# Substitutions in a nanobody against YdaF

The target is the putative ribosomal N-acetyltransferase YdaF from Methanobrevibacter: MILKSDDFILREWLESDAEDLYNYAKNPKIGPIAGWPPHKNVEYSLNIIKTVFSKKETYAIVFNDVAIGCVGLLIHPDCNHYWGDGSAELGYWVGEEYWNRGIATRASKLLINHAFNDLDIKQIYATYRKDNTQSKRVLEKLGFSYYTELKNINYLGYEFDEVAVILKK

The starting nanobody, numbered sequentially along its chain: QVQLVESGGGLVQAEGSLRLSCLVSGDTIFRNRMGWYRQAPGKQREFVARIYVLGVTEYADSVRGRFTISKDNSKKTLYLQMGSLQPEDTAVYYCRLAGWFDYWGQGTQVTVSS

The predicted pose of the binder on its target:
């Protein structure tokens, strides 16, 4: 399936996108704030395409034939958090060179409309670390509202909090 | 590079108990759902139990009331406490880290004798 904007498309990830994926996902400013490690090499990125990005409703953001980011929905019960029936969880990232161009917001909007119109989703959730001001701004622009605070995300004895936000149909 | 290593499998008599562990190594900052799956010889891999990031759990009907999934984030370990084991529980048990990621362990054999 292809979802179109003026200057990019959303399509399924292809194995041939592996070099593009590595080029952007190796950047330590991209993954770690969202909870995943920078990609080590092209072979690692290829494996992610084959095993992770092959999920339904996980799309490459393609600008000028280059995969520059990702947007996806996890649909209950496949969400990271328990949201209940009729729920989905939104995630996205865009290569650093393409930040502040509204791409994450516009890509997410295409997928949100798809979820509500085509997938019979009733509400969409997203989570972000409190210090992730970029994700906060994107989600506010999309019309998400505060839902709850998620406390006690503990790794290596370090506690951090996230904010959960919701968008109802 | 995330690795999942299961341990604690073995041979146990019917009605016995066993505790499986799954150690997560590599980059450890994860906000992911985790779970256990199993595969008996000649069958497809099936869901056993899952635990969401903040601790909500779900179980397959065949194990509800007998198995308990839990995790210890400080030890980076997922557990499956298995009680009242029956021969039908014989399988290779796999740990899975899922959600935005999808990683599988290599599996640990559980054999329940009558």

All structures and changes in binding described here are computed predictions, not measurements.

## 1. W100N

The binder's Trp100, in CDR3, lies against target residues Gly72, Leu73, Leu74, Leu90 and Gly91. What happens if it becomes asparagine?

Prediction: The modelled interaction gets weaker. Asn100 only grazes the target, at Leu74 and Asn80 among others. A small polar group probably cannot cover this nonpolar patch as the indole does. The starting sequence remains the working design.

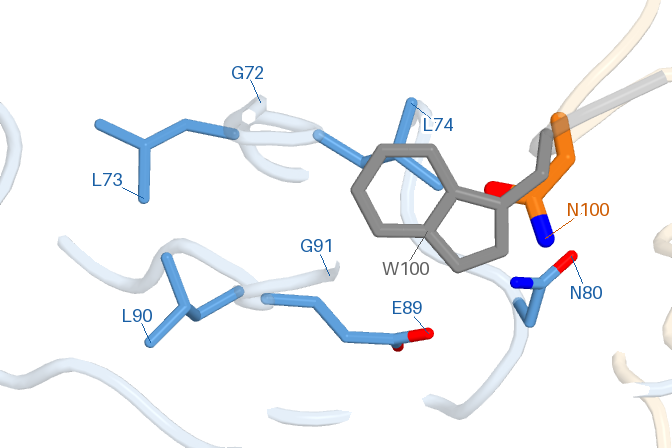
W100N near target Gly72, Leu74 and Gly91, with the old side chain gray, the new one orange and target residues blue. Dashes in these pictures mark polar contacts in a single prediction; the text counts only contacts that most of the models share.

## 2. F30S/V56M

Phe30 in CDR1 has no lasting contact, while Val56 in CDR2 touches the target's Tyr82. How do serine and methionine compare?

Prediction: The pair is neutral and is not kept. Ser30 hydrogen-bonds to target Asn154, including its backbone, and Met56 still meets Tyr82. The added bonds bring no net gain in this combination.

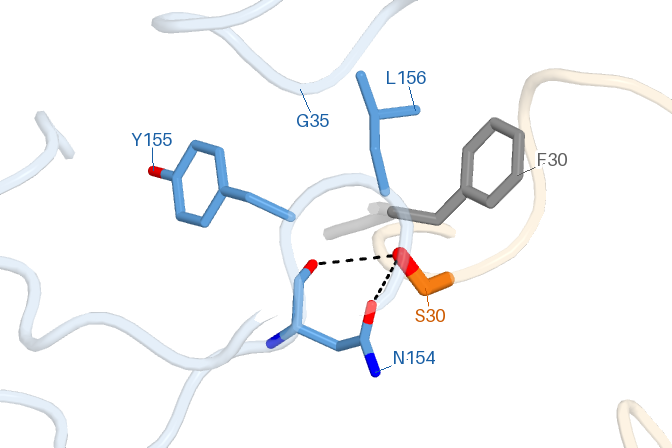
F30S with target Asn154, Tyr155 and Leu156.

## 3. V53F

Val53 in CDR2 touches target Asn80 and His81, and its backbone hydrogen-bonds to that of Asn80. What does an aromatic ring do here?

Prediction: The candidate ranks worse. Phe53 keeps the backbone bond and the His81 contact, but trades packing against Asn80 for the target's Ile153. Compact valine may fit this loop more closely.

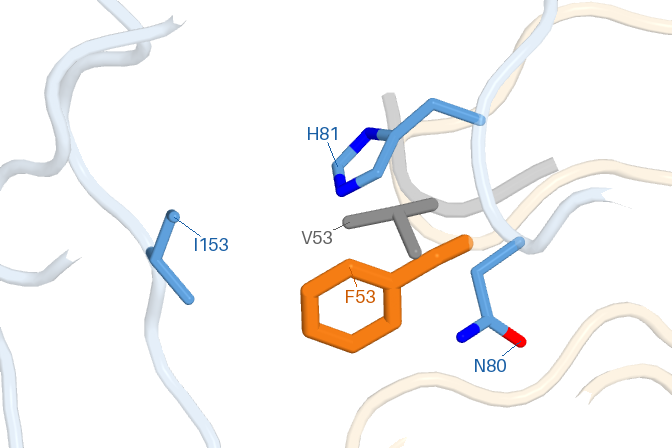
V53F with target Asn80, His81 and Ile153.

## 4. I29W

Ile29 in CDR1 only brushes target Gly35 and Trp36. Does a much larger side chain matter?

Prediction: The ranking holds level. Trp29 rests against target Asn154, apparently to little advantage, and is not adopted.

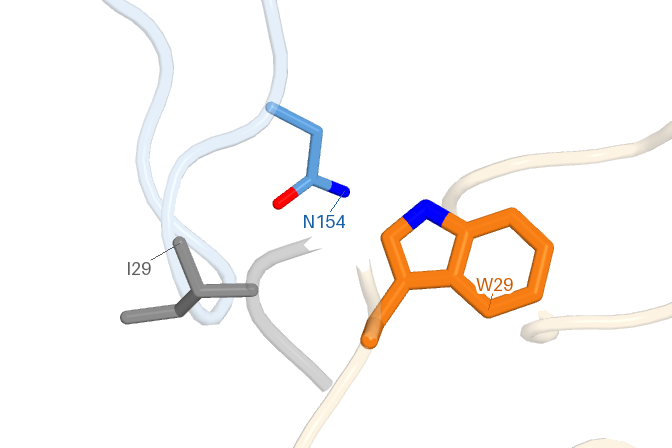
I29W beside target Asn154, with the old binder laid onto the new pose.

## 5. I29V

What if the same lightly engaged Ile29 shrinks to valine?

Prediction: This too is neutral. Val29 meets target Leu156, and the binder's Gln1 reaches target Tyr44. Position 29 seems tolerant of size, and isoleucine stays.

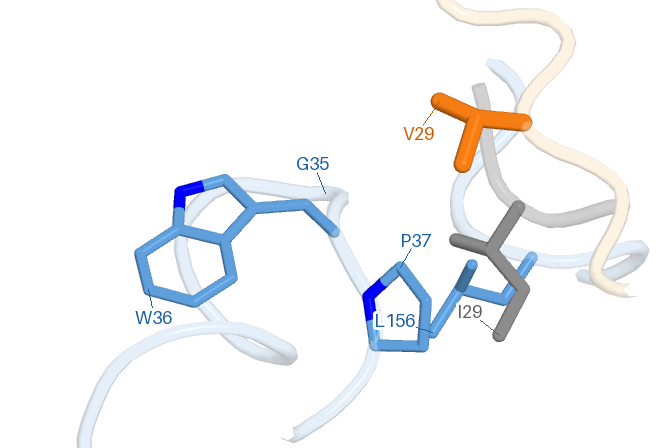
I29V near target Trp36 and Leu156, with the old binder laid onto the new pose.

## 6. I29L/L54D

Ile29 becomes leucine, while CDR2's Leu54, which touches target Leu150 and Ile153, becomes aspartate. How does the pair fare?

Prediction: It comes out about even and is set aside. Leu29 contacts target Pro32, Trp36 and Tyr158, while Asp54 leaves its nonpolar partners for His81. A gain and a loss may cancel, or neither may matter much.

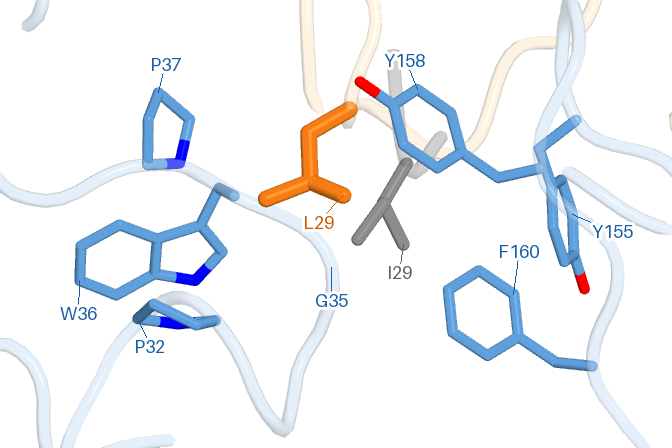
I29L with target Pro32, Trp36 and Tyr158.

## 7. T28V/F30S

In CDR1, Thr28 skims target Leu156 and Phe30 has no regular partner. What do valine and serine change?

Prediction: The candidate comes out ahead and becomes the working design. Val28 lies against target Tyr155 and Leu156, Ser30 bonds to the Asn154 backbone, and the binder's Asp27 gains hydrogen bonds to the Leu156 backbone. Replacing threonine's hydroxyl with a methyl plausibly helps seat the loop. F30S was neutral alongside V56M, which hints at a role for Val28, but neither substitution is tested alone.

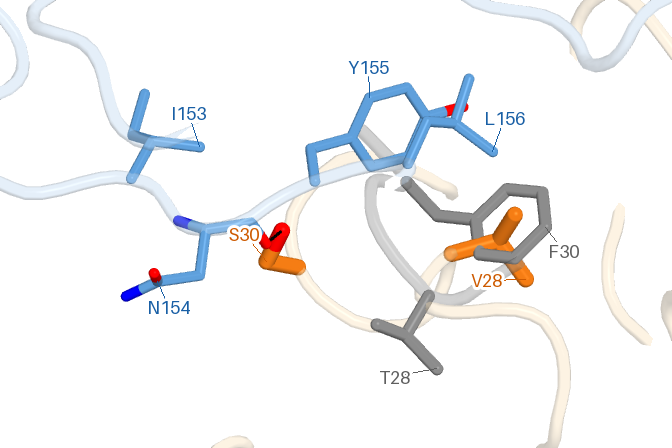
T28V/F30S along target Ile153 to Leu156, with the old binder laid onto the new pose.

## 8. D27N/R33F

In CDR1, Asp27 bonds to the backbone of target Leu156 and Gly157, and Arg33 to that of Asp78 and Cys79. What follows from removing both charges?

Prediction: The modelled interaction is about as strong, and the working design stands. Asn27 keeps the backbone-to-backbone bond with Leu156 and adds a bond to target Asn154. Phe33 lies along target Asp78 to Asn80, preserving its own backbone's bond to Asn80. New contacts may offset the lost ones.

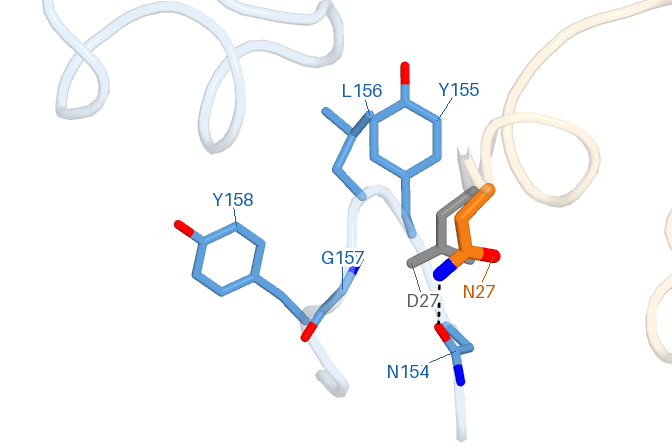
D27N with target Asn154, Tyr155, Leu156 and Gly157.

## 9. N32K

Asn32 in CDR1 hydrogen-bonds to target Tyr155. How does lysine do in its place?

Prediction: It falls far behind. Lys32 still touches Tyr155 but bonds instead to the target's Gly35 backbone. The binder's Arg31 loses its bond to target Thr127, and Arg33 its bond to Asn80, suggesting that the long, charged side chain unsettles its neighbours.

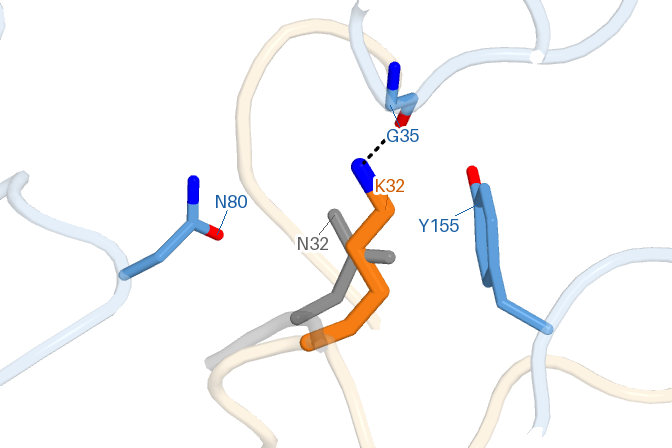
N32K with target Gly35, Asn80 and Tyr155.

## 10. N32H/F101S

Asn32, the partner of target Tyr155, becomes histidine, and CDR3's Phe101, which rests on target Trp36 and Pro37, becomes serine. What is the combined effect?

Prediction: The modelled interaction gets stronger, and both substitutions are carried forward. His32 bonds to Tyr155 and also lies against it. Ser101 makes only faint contact, but Trp100 now reaches target Trp36 and Phe53, and the binder's Val2 meets Pro37. The smaller residue may let CDR3 settle differently, though this candidate cannot separate the two contributions.

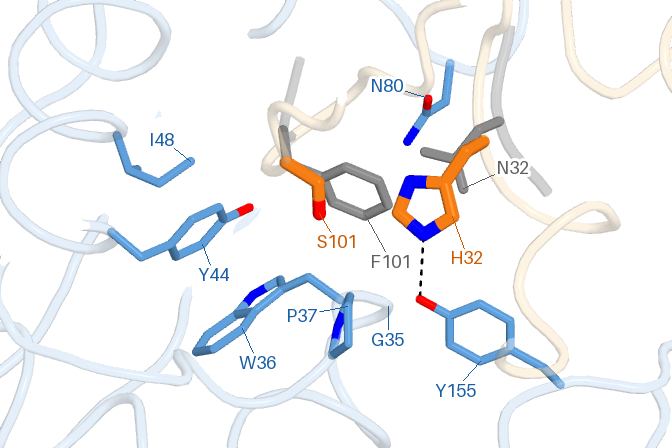
N32H/F101S with target Trp36, Pro37 and Tyr155.

## 11. R33Q

Arg33 touches target Asp78 and bonds to the backbone there and at Cys79. What does neutral glutamine do?

Prediction: The substitution is predicted to be beneficial and joins the working design. Gln33 bonds to the backbone of target Pro77 and Cys79 and retains the link to Asn80, although the binder's Tyr52 loses its bond to Pro77. A shorter amide may suit these backbone groups, which need no charged partner.

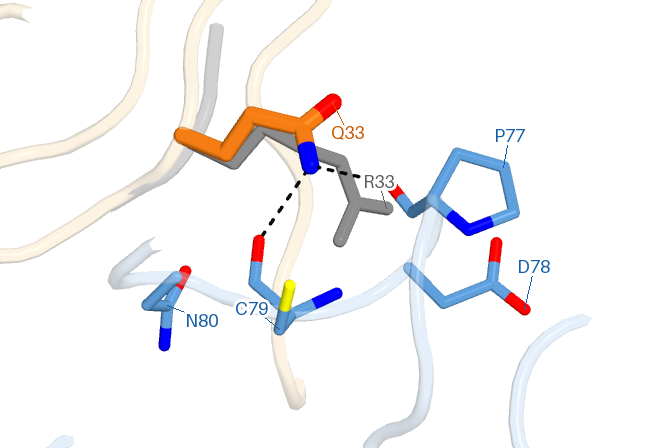
R33Q with target Pro77, Asp78, Cys79 and Asn80.

## 12. D102K

Asp102 in CDR3 hydrogen-bonds to Asn47 and Thr51 on a target helix, and through its backbone to Tyr44. What if its charge is reversed?

Prediction: The candidate ranks worse. Lys102 touches target Thr51 and Val52 without those bonds, and Trp100 loses target Phe53. The helix probably favors a short hydrogen-bond acceptor, so aspartate stays.

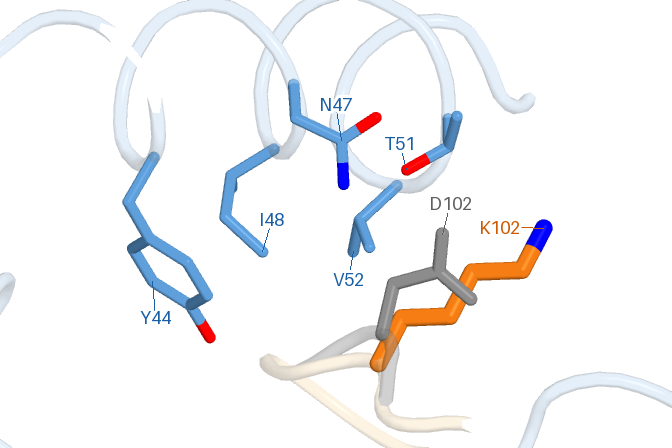
D102K with target Tyr44, Asn47, Thr51 and Val52.

## 13. D27T/Y52K

Asp27 engages target Tyr155 to Gly157, while CDR2's Tyr52 bonds to target His76 and covers Cys79 to Tyr82. How do threonine and lysine fare?

Prediction: The pair is strongly deleterious. No reliable binding arrangement emerges, so new contacts cannot be read. Losing the tyrosine's broad ring is a plausible cause, but the change at 27 may contribute.

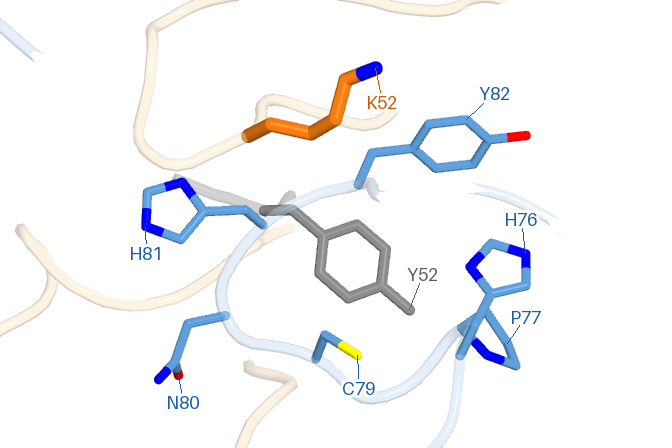
Y52K with target His76 and Cys79 to Tyr82.

## 14. D27V

What happens when Asp27, with its bonds to the backbone of target Leu156 and Gly157, alone becomes valine?

Prediction: The modelled interaction weakens. The binder shifts, Val27 finds no consistent partner, and Val28 loses target Tyr155 and Leu156. Valine's side chain cannot hydrogen-bond, which probably loosens this end of CDR1. Asp27 is retained.

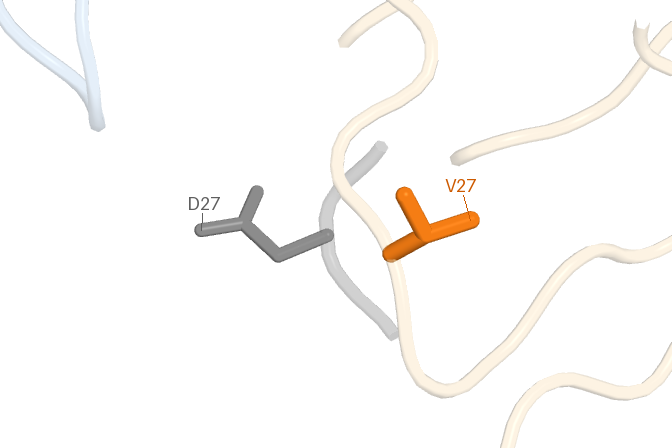
D27V, with the old binder laid onto the new pose and no target residue close enough to draw.

## 15. S101F

Ser101 sits only loosely near target Trp36, Pro37 and the Tyr44 helix. What does restoring phenylalanine do?

Prediction: The reversal comes out behind. Phe101 contacts target Trp36, Pro37 and Val52, but the binder's Val2 loses Pro37 and Arg31 loses packing against target Glu162. The ring may fit locally at the expense of other contacts. Because His32 is unchanged, this shows that serine itself is favored here.

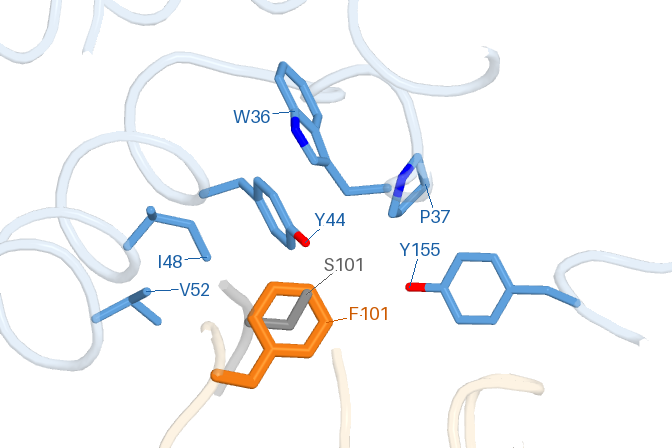
S101F with target Trp36, Pro37 and Val52.

## 16. R31K/Y52K

Arg31 in CDR1 forms a salt bridge with target Glu162, bonds to Thr127 and touches Ile153, Tyr155 and Phe160. Tyr52 covers target Cys79 to Tyr82. What if both become lysine?

Prediction: The candidate ranks far worse, and its placement on the target is too uncertain to interpret. Both candidates containing Y52K behave this way, casting suspicion on that substitution. The separate cost of R31K remains unknown.

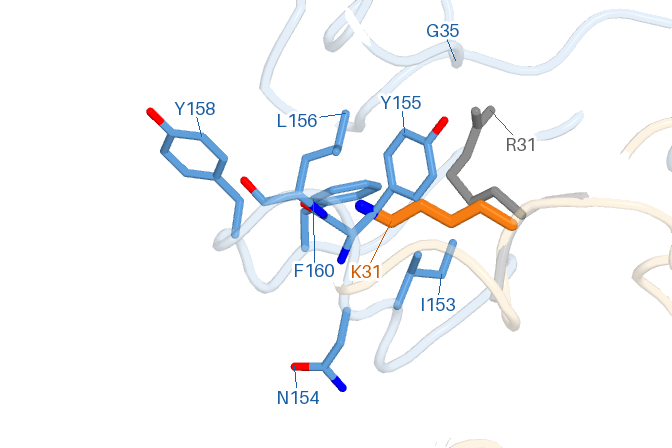
R31K near target Ile153, Tyr155 and Phe160, with the variant laid onto the earlier design's pose.

## 17. V56T/A98G

Val56 touches target Tyr82, and CDR3's Ala98 just reaches target Asn80. Do threonine and glycine make a difference?

Prediction: The pair is neutral and is not adopted. Both new residues keep much the same contacts, suggesting that these positions are tolerant.

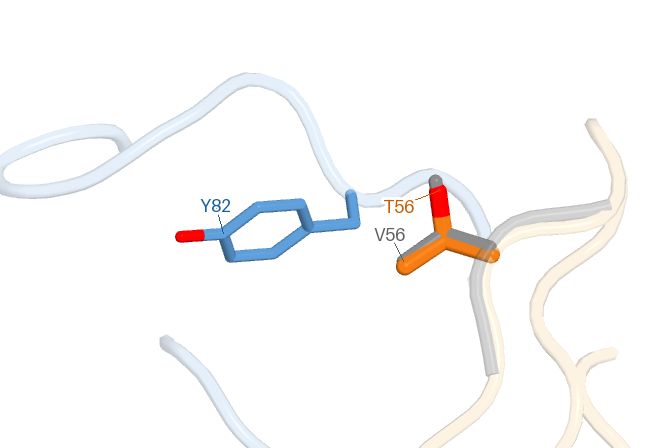
V56T beside target Tyr82.

## 18. S30T

Ser30 hydrogen-bonds to the backbone of target Asn154. What does threonine's extra methyl do?

Prediction: The ranking is essentially unchanged. Thr30 makes the same bond, so either hydroxyl seems to serve. Serine stays.

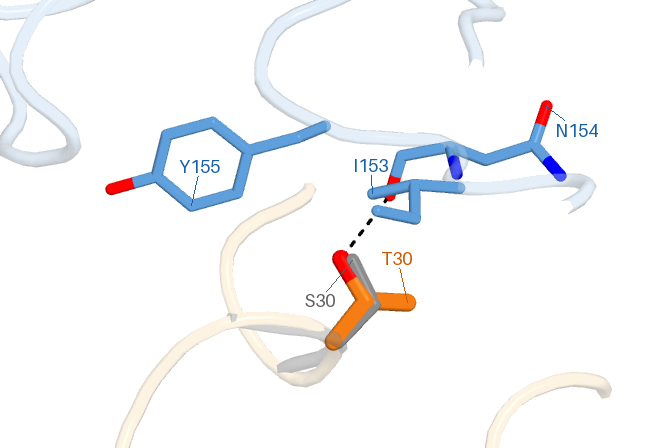
S30T with target Ile153, Asn154 and Tyr155.

## The final design

The best design, from candidate 11, carries T28V/F30S/N32H/R33Q/F101S. It comes out far ahead of the start in the prediction, with a confidently modelled interface.

Its sequence: QVQLVESGGGLVQAEGSLRLSCLVSGDVISRHQMGWYRQAPGKQREFVARIYVLGVTEYADSVRGRFTISKDNSKKTLYLQMGSLQPEDTAVYYCRLAGWSDYWGQGTQVTVSS

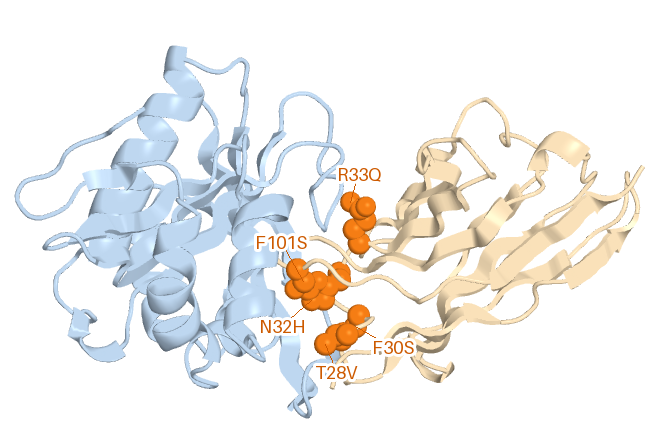
The final complex, with the target pale blue, the binder pale orange and side chains that differ from the start as orange spheres.

## What this target wants from a binder

Along target Ile153 to Gly157, the predictions favor a closely fitted CDR1: a short polar residue such as Asp27, nonpolar Val28 paired with a small hydroxyl at 30, and a hydrogen-bonding partner for Tyr155 such as His32. Arg31 supplies a salt bridge to target Glu162, though its importance is not isolated.

At target His76 to Tyr82, they favor neutral Gln33 for backbone bonds, compact Val53 and, probably, the ring of Tyr52. In CDR3, they favor large, aromatic Trp100 on the target's Gly72/Leu74/Gly91 patch, small Ser101 beside it, and Asp102 to accept bonds from target Asn47 and Thr51.

Binder positions 29 and 56 appear tolerant. The predictions argue against valine at 27, asparagine at 100, phenylalanine at 53 or 101, and lysine at 32, 102 and probably 52. Extra contacts at one residue do not ensure stronger predicted binding, particularly when others are lost.